A tryptophan lies in a loop just beyond a pair of aspartates in the target, the Fe2+ or Zn2+ uptake regulation protein of Peptococcus. The binder is a nanobody, numbered sequentially along its chain rather than by an antibody scheme. All structures and binding effects described here are computed, and none is measured.

The target sequence, possibly a single domain, is: MKGRRYRTDNRDAIVNWFVTHEGEAISVAALKARLEAEGRGMSIATLYRNLALLSDDGWLTRTGDAVLGSDVYVYRKGPDGFMLHCLGCGKMESHHCSQAEALWRHIAESHHFLIDRQQVIIRGYCRECQDKHRSQTTTF

The starting nanobody is: QVQLVESGGGLVQPRGSLRLSCAASGFTLSTRYVSWYRQAPGKEREMVSTITTLLGETNYSDSVKGRFTISRDNAKNTVYLHMNSLKPEDTAVYYCNAYSRRLSPWGQGTQVTVSS

In silico complex, binder last:
């Protein structure tokens, strides 16, 4: 019962974490720490292997963290939405918008391009990162 | 060589049922995101249903929700589309696609015709 059942239990822990944190992007290191805190620890190699399988499956979305440069993973249910990724703070937000379906149809009809709806990430800057708050005065 | 073959299409009366099959050869579907698309005459290809073959999570376009069911049989390396309560507007060529970062093969399609 060793390796195969053990790996299934580990994948279940990963899946359950993402389902209960839909729309929350997380790095491998942070996920490892979260799972360890829940008594579900596993090696970094096991995490990478399962995250790769779930990403290849199309269940997770993997993208680079613009701030840290490491990969982050996020779960979003359904093909009719998209993720917004802030390049300033790294925050990801899941959105389901009726206008997205019209946009996907337009791209297909006008540009003859079928969008992979499970993997749509739009990068930009959130309201907070758009604000040009002055830095506190540096003391010289 | 990587290949997908759709089958199971045909002529059916309204409110009838069909089961489409998408069988893979040269690669394994069991860790793939698989989609059914359809293309009616004069229209662009559109998504119908998706399945994550490892975890079995399914999604459907609004036009088929409650009438179509996607499923997989990983032992047979096959994904199915069970179509119930068929309407004339479901008339199209149906295609399957298996996502991979390296390769995303398409099948040749299978015709479904729902008579009016």
């Amino acid at each position: 019962m060793k390796g195969r059942r053990y790996r299934t239990d580990n994948r279940d822990a990963i899946v359950n974490w993402f389902v209960t944190h839909e729309g929350e992007a997380i790095s491998v290191a942070a996920l490892k720490a979260r799972l360890e805190a829940e008594g579900r620890g596993m090696s970094i190699a096991t995490l990478y292997r399962n995250l790769a399988l779930l990403s290849d499956d199309g269940w997770l979305t993997r993208t680079g963290d613009a701030v840290l440069g490491s990969d982050v993973y996020v779960y979003r249910k359904g093909p009719d939405g998209f993720m917004l990724h802030c390049l300033g703070c790294g925050k990801m937000e899941s959105h389901h918008c009726s206008q997205a379906e019209a946009l996907w149809r337009h791209i297909a009809e006008s540009h003859h391009f079928l969008i992979d709806r499970q993997q749509v990430i739009i990068r930009g800057y959130c309201r907070e990162c758009q604000d040009k708050h002055r830095s506190q005065t540096t003391t010289f | 060589q990587v290949q997908l073959v759709e089958s199971g299409g045909g002529l059916v009366q309204p409110r009838g049922s069909l089961r489409l099959s998408c069988a893979a050869s040269g690669f394994t579907l069991s860790t793939r995101y698989v989609s059914w698309y359809r293309q009616a005459p004069g229209k662009e290809r559109e998504m119908v249903s998706t399945i994550t073959t490892l975890l079995g999570e399914t999604n459907y376009s609004d036009s088929v929700k409650g009438r179509f069911t996607i499923s997989r049989d990983n032992a047979k390396n096959t994904v199915y589309l069970h179509m119930n309560s068929l309407k004339p507007e479901d008339t199209a060529v149906y295609y399957c696609n298996a996502y991979s970062r390296r390769l995303s093969p398409w099948g040749q399609g299978t015709q479904v015709t729902v008579s009016s």

Each candidate carries one replacement in the binder and is compared with the working design, the best so far. Initially this is the starting nanobody, which has no reliable pose on the target.

The first candidate, p.Leu55Phe in CDR2, decreases predicted affinity. An aromatic ring takes the place of a branched aliphatic side chain, but neither version docks convincingly, so no contact explains the loss.

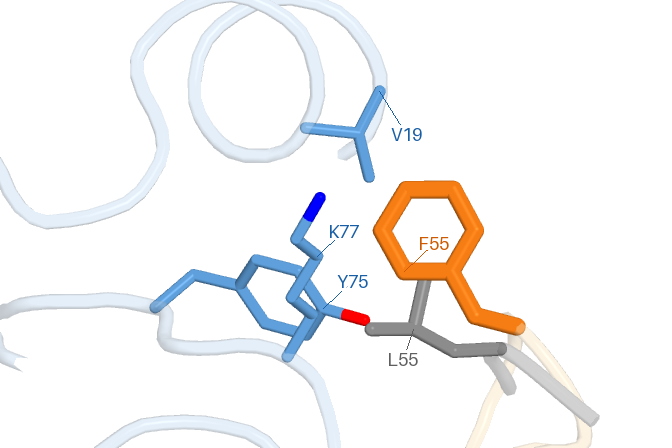
p.Leu55Phe near target Val19, Tyr75 and Lys77, with the old binder laid onto the new pose; in close-ups the old side chain is gray, the new one orange and target residues blue. Each close-up shows one of several predicted models, with close polar atoms joined by dashes; the text counts only contacts that most of the models share.

With p.Leu55Asp, predicted affinity also decreases, and the pose remains uncertain. Neither a larger hydrophobic group nor a small acid improves on leucine, which is retained.

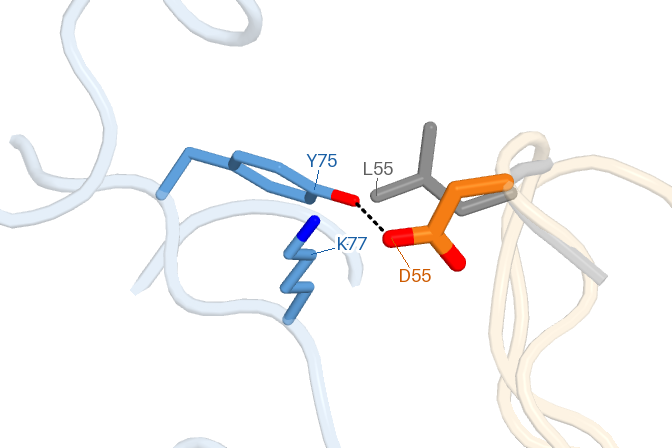
p.Leu55Asp near target Tyr75 and Lys77, with the old binder laid onto the new pose.

In CDR1, p.Thr31Gln decreases predicted affinity. Glutamine offers a longer, more flexible polar side chain, but the complex stays too poorly defined to show why it fares worse.

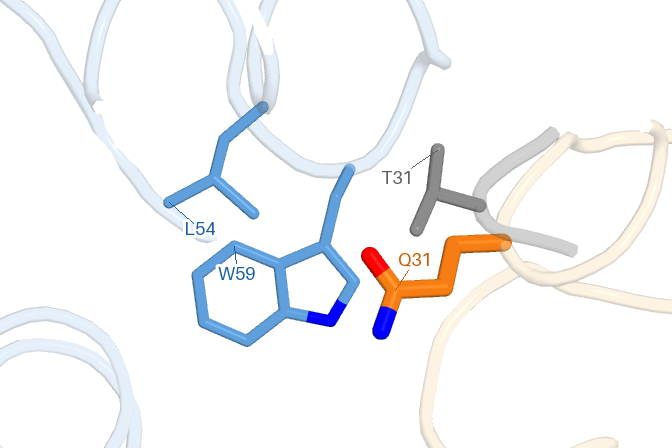
p.Thr31Gln near target Leu54 and Trp59, with the old binder laid onto the new pose.

Predicted affinity likewise falls with p.Thr31Ser, which keeps the hydroxyl and removes a methyl group. Both alternatives lack threonine's branch next to the backbone, which may matter, although no dependable pose supports that inference.

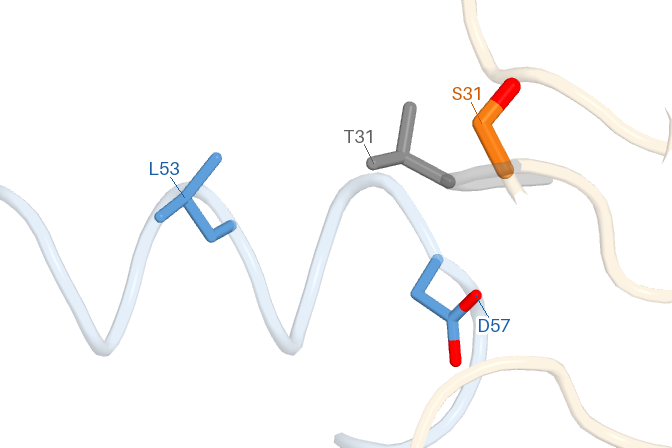
p.Thr31Ser beside target Leu53 and Asp57.

The CDR1 replacement p.Tyr33His decreases predicted affinity. The ring becomes smaller and more polar, and the nanobody still finds no settled position. The starting sequence remains the working design.

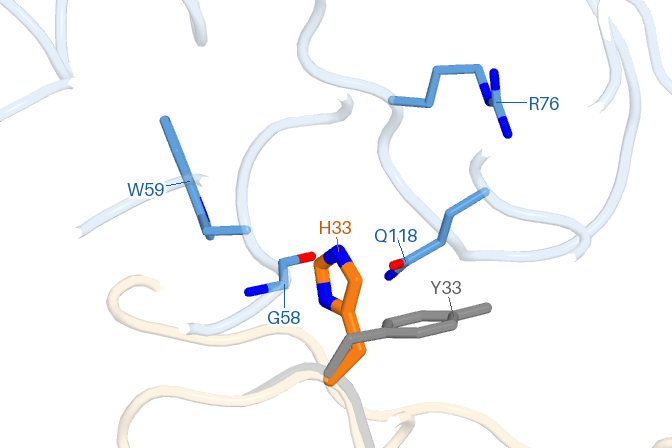
p.Tyr33His near target Gly58, Trp59, Arg76 and Gln118, with the old binder laid onto the new pose.

In CDR3, p.Leu103Asn greatly increases predicted affinity. The complex now has a defined pose, yet Asn103 makes no lasting contact with the target. The benefit is therefore probably indirect: a small polar residue may favor a loop shape that presents the neighboring Ser100 and Arg101 to target Asp56 and Asp57. This candidate becomes the working design.

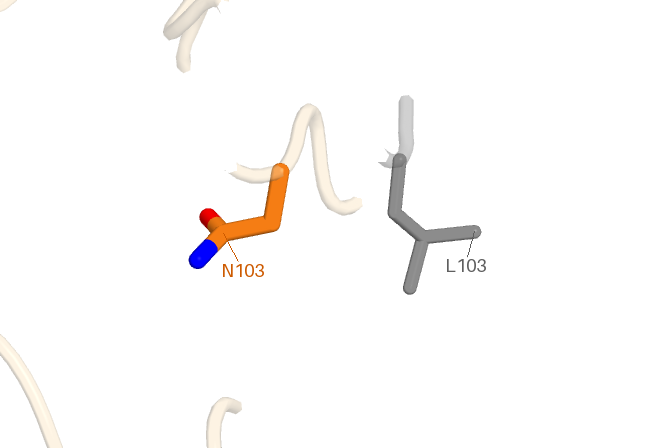
p.Leu103Asn, with no target residue close enough to be drawn.

On this background, p.Leu54Arg in CDR2 sharply decreases predicted affinity. The binder's Leu54 rests against target Val15 and Trp59, whereas the arginine variant has no reliable pose. A long, charged side chain seems poorly suited to this nonpolar patch.

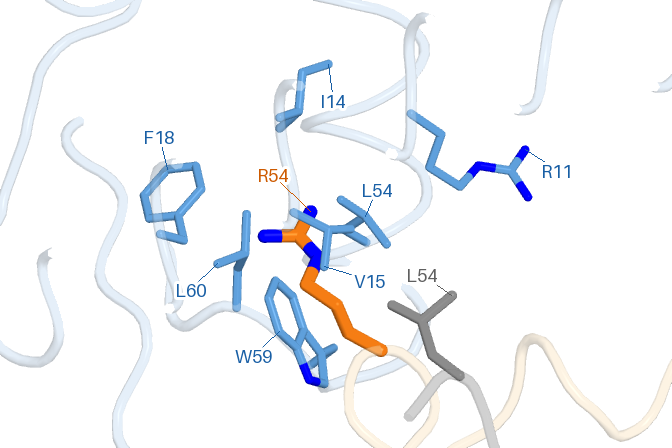
p.Leu54Arg laid onto the earlier pose, near target Arg11, Val15 and Trp59.

A large decrease in predicted affinity follows p.Ser100Asn in CDR3. Ser100 hydrogen-bonds to the backbone of target Asp56 and both packs against and hydrogen-bonds to Asp57. Asparagine can also form hydrogen bonds, but the defined pose disappears, suggesting that its larger amide cannot reproduce this close geometry.

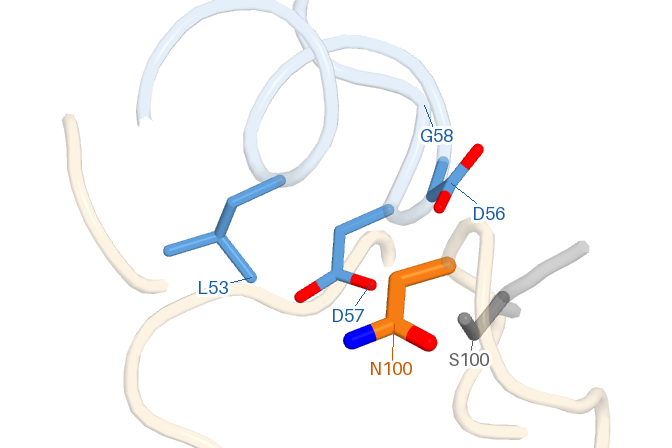
p.Ser100Asn laid onto the earlier pose, near target Leu53, Asp56, Asp57 and Gly58.

For p.Ser100Lys, predicted affinity again drops steeply. A positive charge might seem a natural partner for the two target aspartates, but the binder no longer docks convincingly. Charge evidently does not substitute for a short, well-placed hydroxyl.

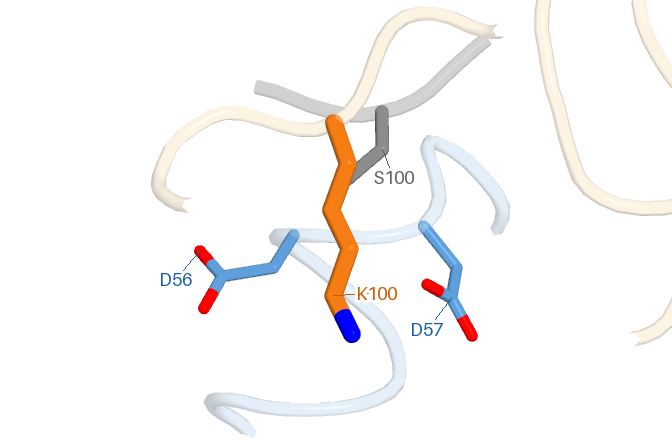
p.Ser100Lys beside target Asp56 and Asp57.

Back in CDR2, p.Leu54Trp greatly decreases predicted affinity. The side chain stays hydrophobic, yet leucine's packing on target Val15 and Trp59 gives way to an uncertain pose. Since arginine and tryptophan are both larger than leucine, limited room is a plausible common cause.

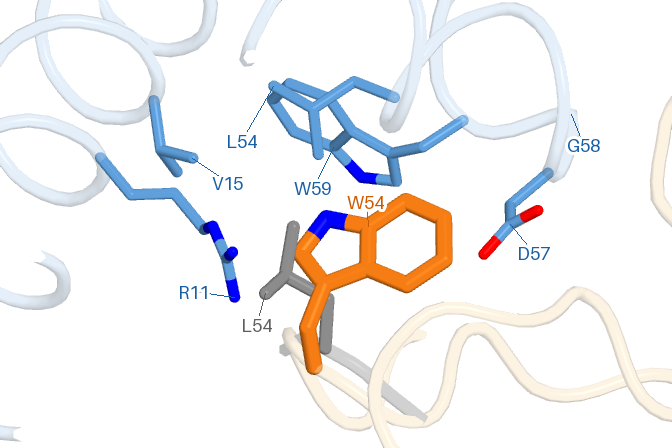
p.Leu54Trp laid onto the earlier pose, near target Arg11, Val15 and Trp59.

Predicted affinity decreases substantially with p.Arg32Lys in CDR1. Arg32 packs against target Asp57, while lysine only grazes Asp56 and Asp57. Binder Thr31 also loses its packing on target Leu53, and Ser100 loses its bond to the Asp56 backbone and its packing on Asp57. A new contact between binder Glu44 and target Glu109 does not compensate. With the charge unchanged, arginine's reach and flat guanidinium group appear to be what supports this region.

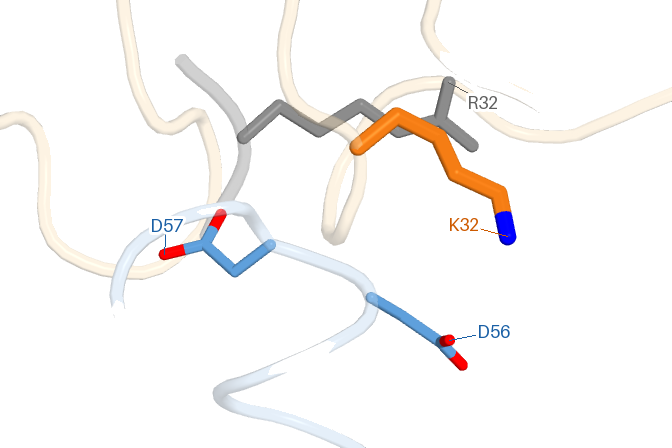
p.Arg32Lys beside target Asp56 and Asp57.

The candidate p.Tyr33Glu brings a large decrease in predicted affinity. Tyr33 lies against target Gln118, and with glutamate the pose becomes unreliable. Like histidine earlier, glutamate lacks tyrosine's broad packing surface, and its charge may also be unwelcome near target Asp57 and Asp116.

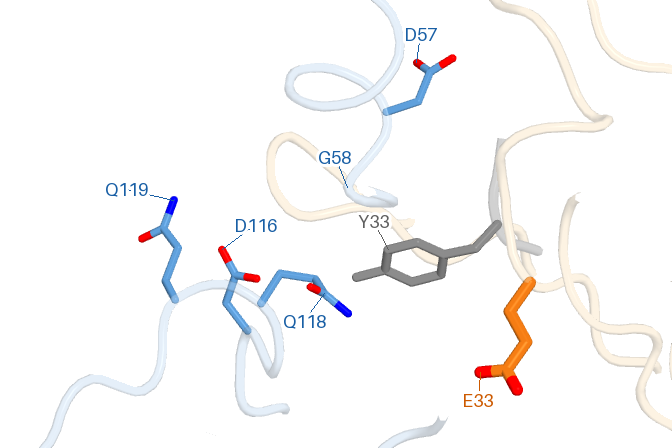
p.Tyr33Glu near target Asp57, Gly58, Asp116, Gln118 and Gln119.

With p.Ser100Met, predicted affinity decreases sharply. Methionine has no hydroxyl to take over serine's bonds to target Asp56 and Asp57, and no clear pose survives. Polar, charged and hydrophobic substitutes all fare badly here, and all are larger than serine, which points to a tight space.

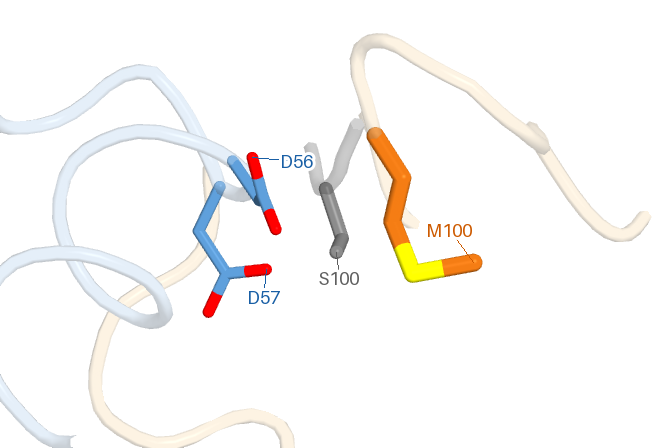
p.Ser100Met beside target Asp56 and Asp57.

In CDR2, p.Thr58Ser increases predicted affinity. Thr58 has no consistent target contact, and serine only brushes target Pro79. In the framework, binder Glu44 gains packing on target Glu109, while binder Asp62 approaches the like-charged target Glu101. These contacts do not readily explain the gain, though losing a methyl group may let the binder settle differently. The replacement joins Asn103 in the working design.

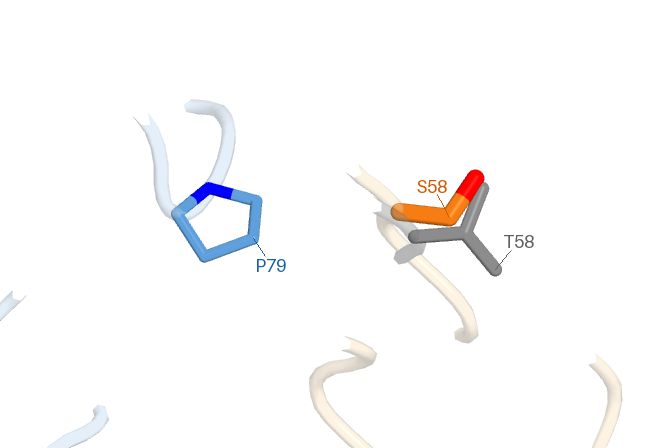
p.Thr58Ser beside target Pro79.

Also in CDR2, p.Thr52Ile greatly decreases predicted affinity. Thr52 packs on target Trp59, whereas isoleucine meets Gly78 instead. Binder Tyr99 gains a contact with target Asp116, but binder Glu44, Arg45 and Thr50 lose their packing on target Glu109, Leu114 and Gln118, respectively. The bulkier side chain appears to shift the whole interface.

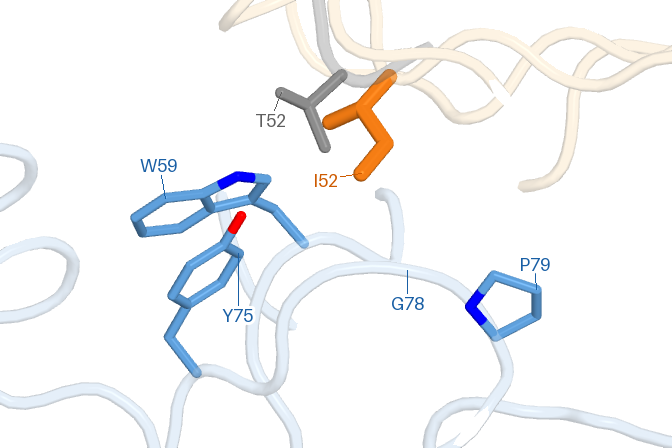
p.Thr52Ile near target Trp59, Tyr75, Gly78 and Pro79.

The CDR3 charge reversal p.Arg101Glu causes a steep decrease in predicted affinity. Arg101 engages target Asp56 through a salt bridge, packing and a hydrogen bond between backbones, although it also lies near the like-charged target Arg62. Glutamate could in principle pair with Arg62, but the variant has no reliable pose. Losing the salt bridge and placing an acid beside Asp56 probably outweighs any such benefit.

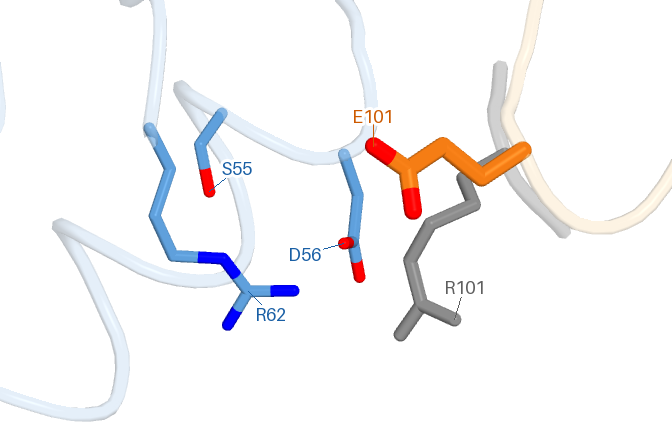
p.Arg101Glu laid onto the earlier pose, near target Ser55, Asp56 and Arg62.

The best design overall combines p.Leu103Asn and p.Thr58Ser. Its predicted affinity is far higher than that of the starting nanobody, and its interface is modelled with moderate confidence.

Its sequence is: QVQLVESGGGLVQPRGSLRLSCAASGFTLSTRYVSWYRQAPGKEREMVSTITTLLGESNYSDSVKGRFTISRDNAKNTVYLHMNSLKPEDTAVYYCNAYSRRNSPWGQGTQVTVSS

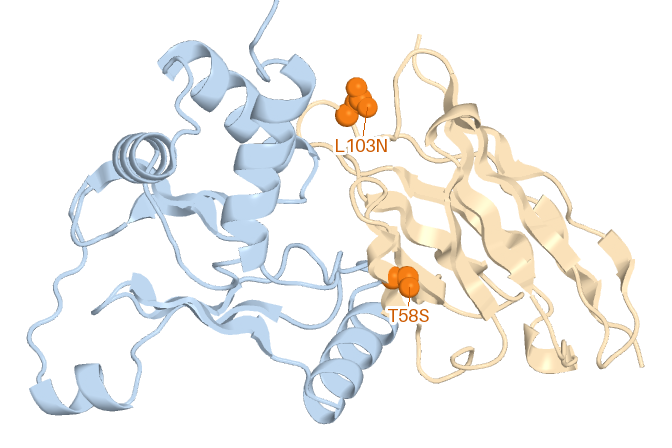
The whole final complex, with the target pale blue, the binder pale orange and the side chains that differ from the start as orange spheres.

On this target, the predictions favor a binder that surrounds Asp56 and Asp57 with precisely fitted partners: a small hydroxyl at binder position 100 and arginines at 32 and 101. Binder Thr31 and Arg102 add a hydrogen bond and salt bridges, respectively. The target's Trp59 and Val15 patch suits moderate side chains, supplied by binder Thr52, Leu54 and Leu55. Tyrosine is preferred at binder position 33, where it packs on target Gly58, Asp116 and Gln118 and hydrogen-bonds to Asp116 and Gln119. Framework residues Tyr37, Arg45 and Trp106 gather around target Leu114, although no candidate tests them.

The predictions disfavor extra bulk at binder positions 52, 54 and 100, acids at 33 and 101, and even the conservative lysine at 32. They favor keeping the contacting residues intact, together with the small polar Asn103 and Ser58, which scarcely meet the target themselves but may help their neighbors to fit.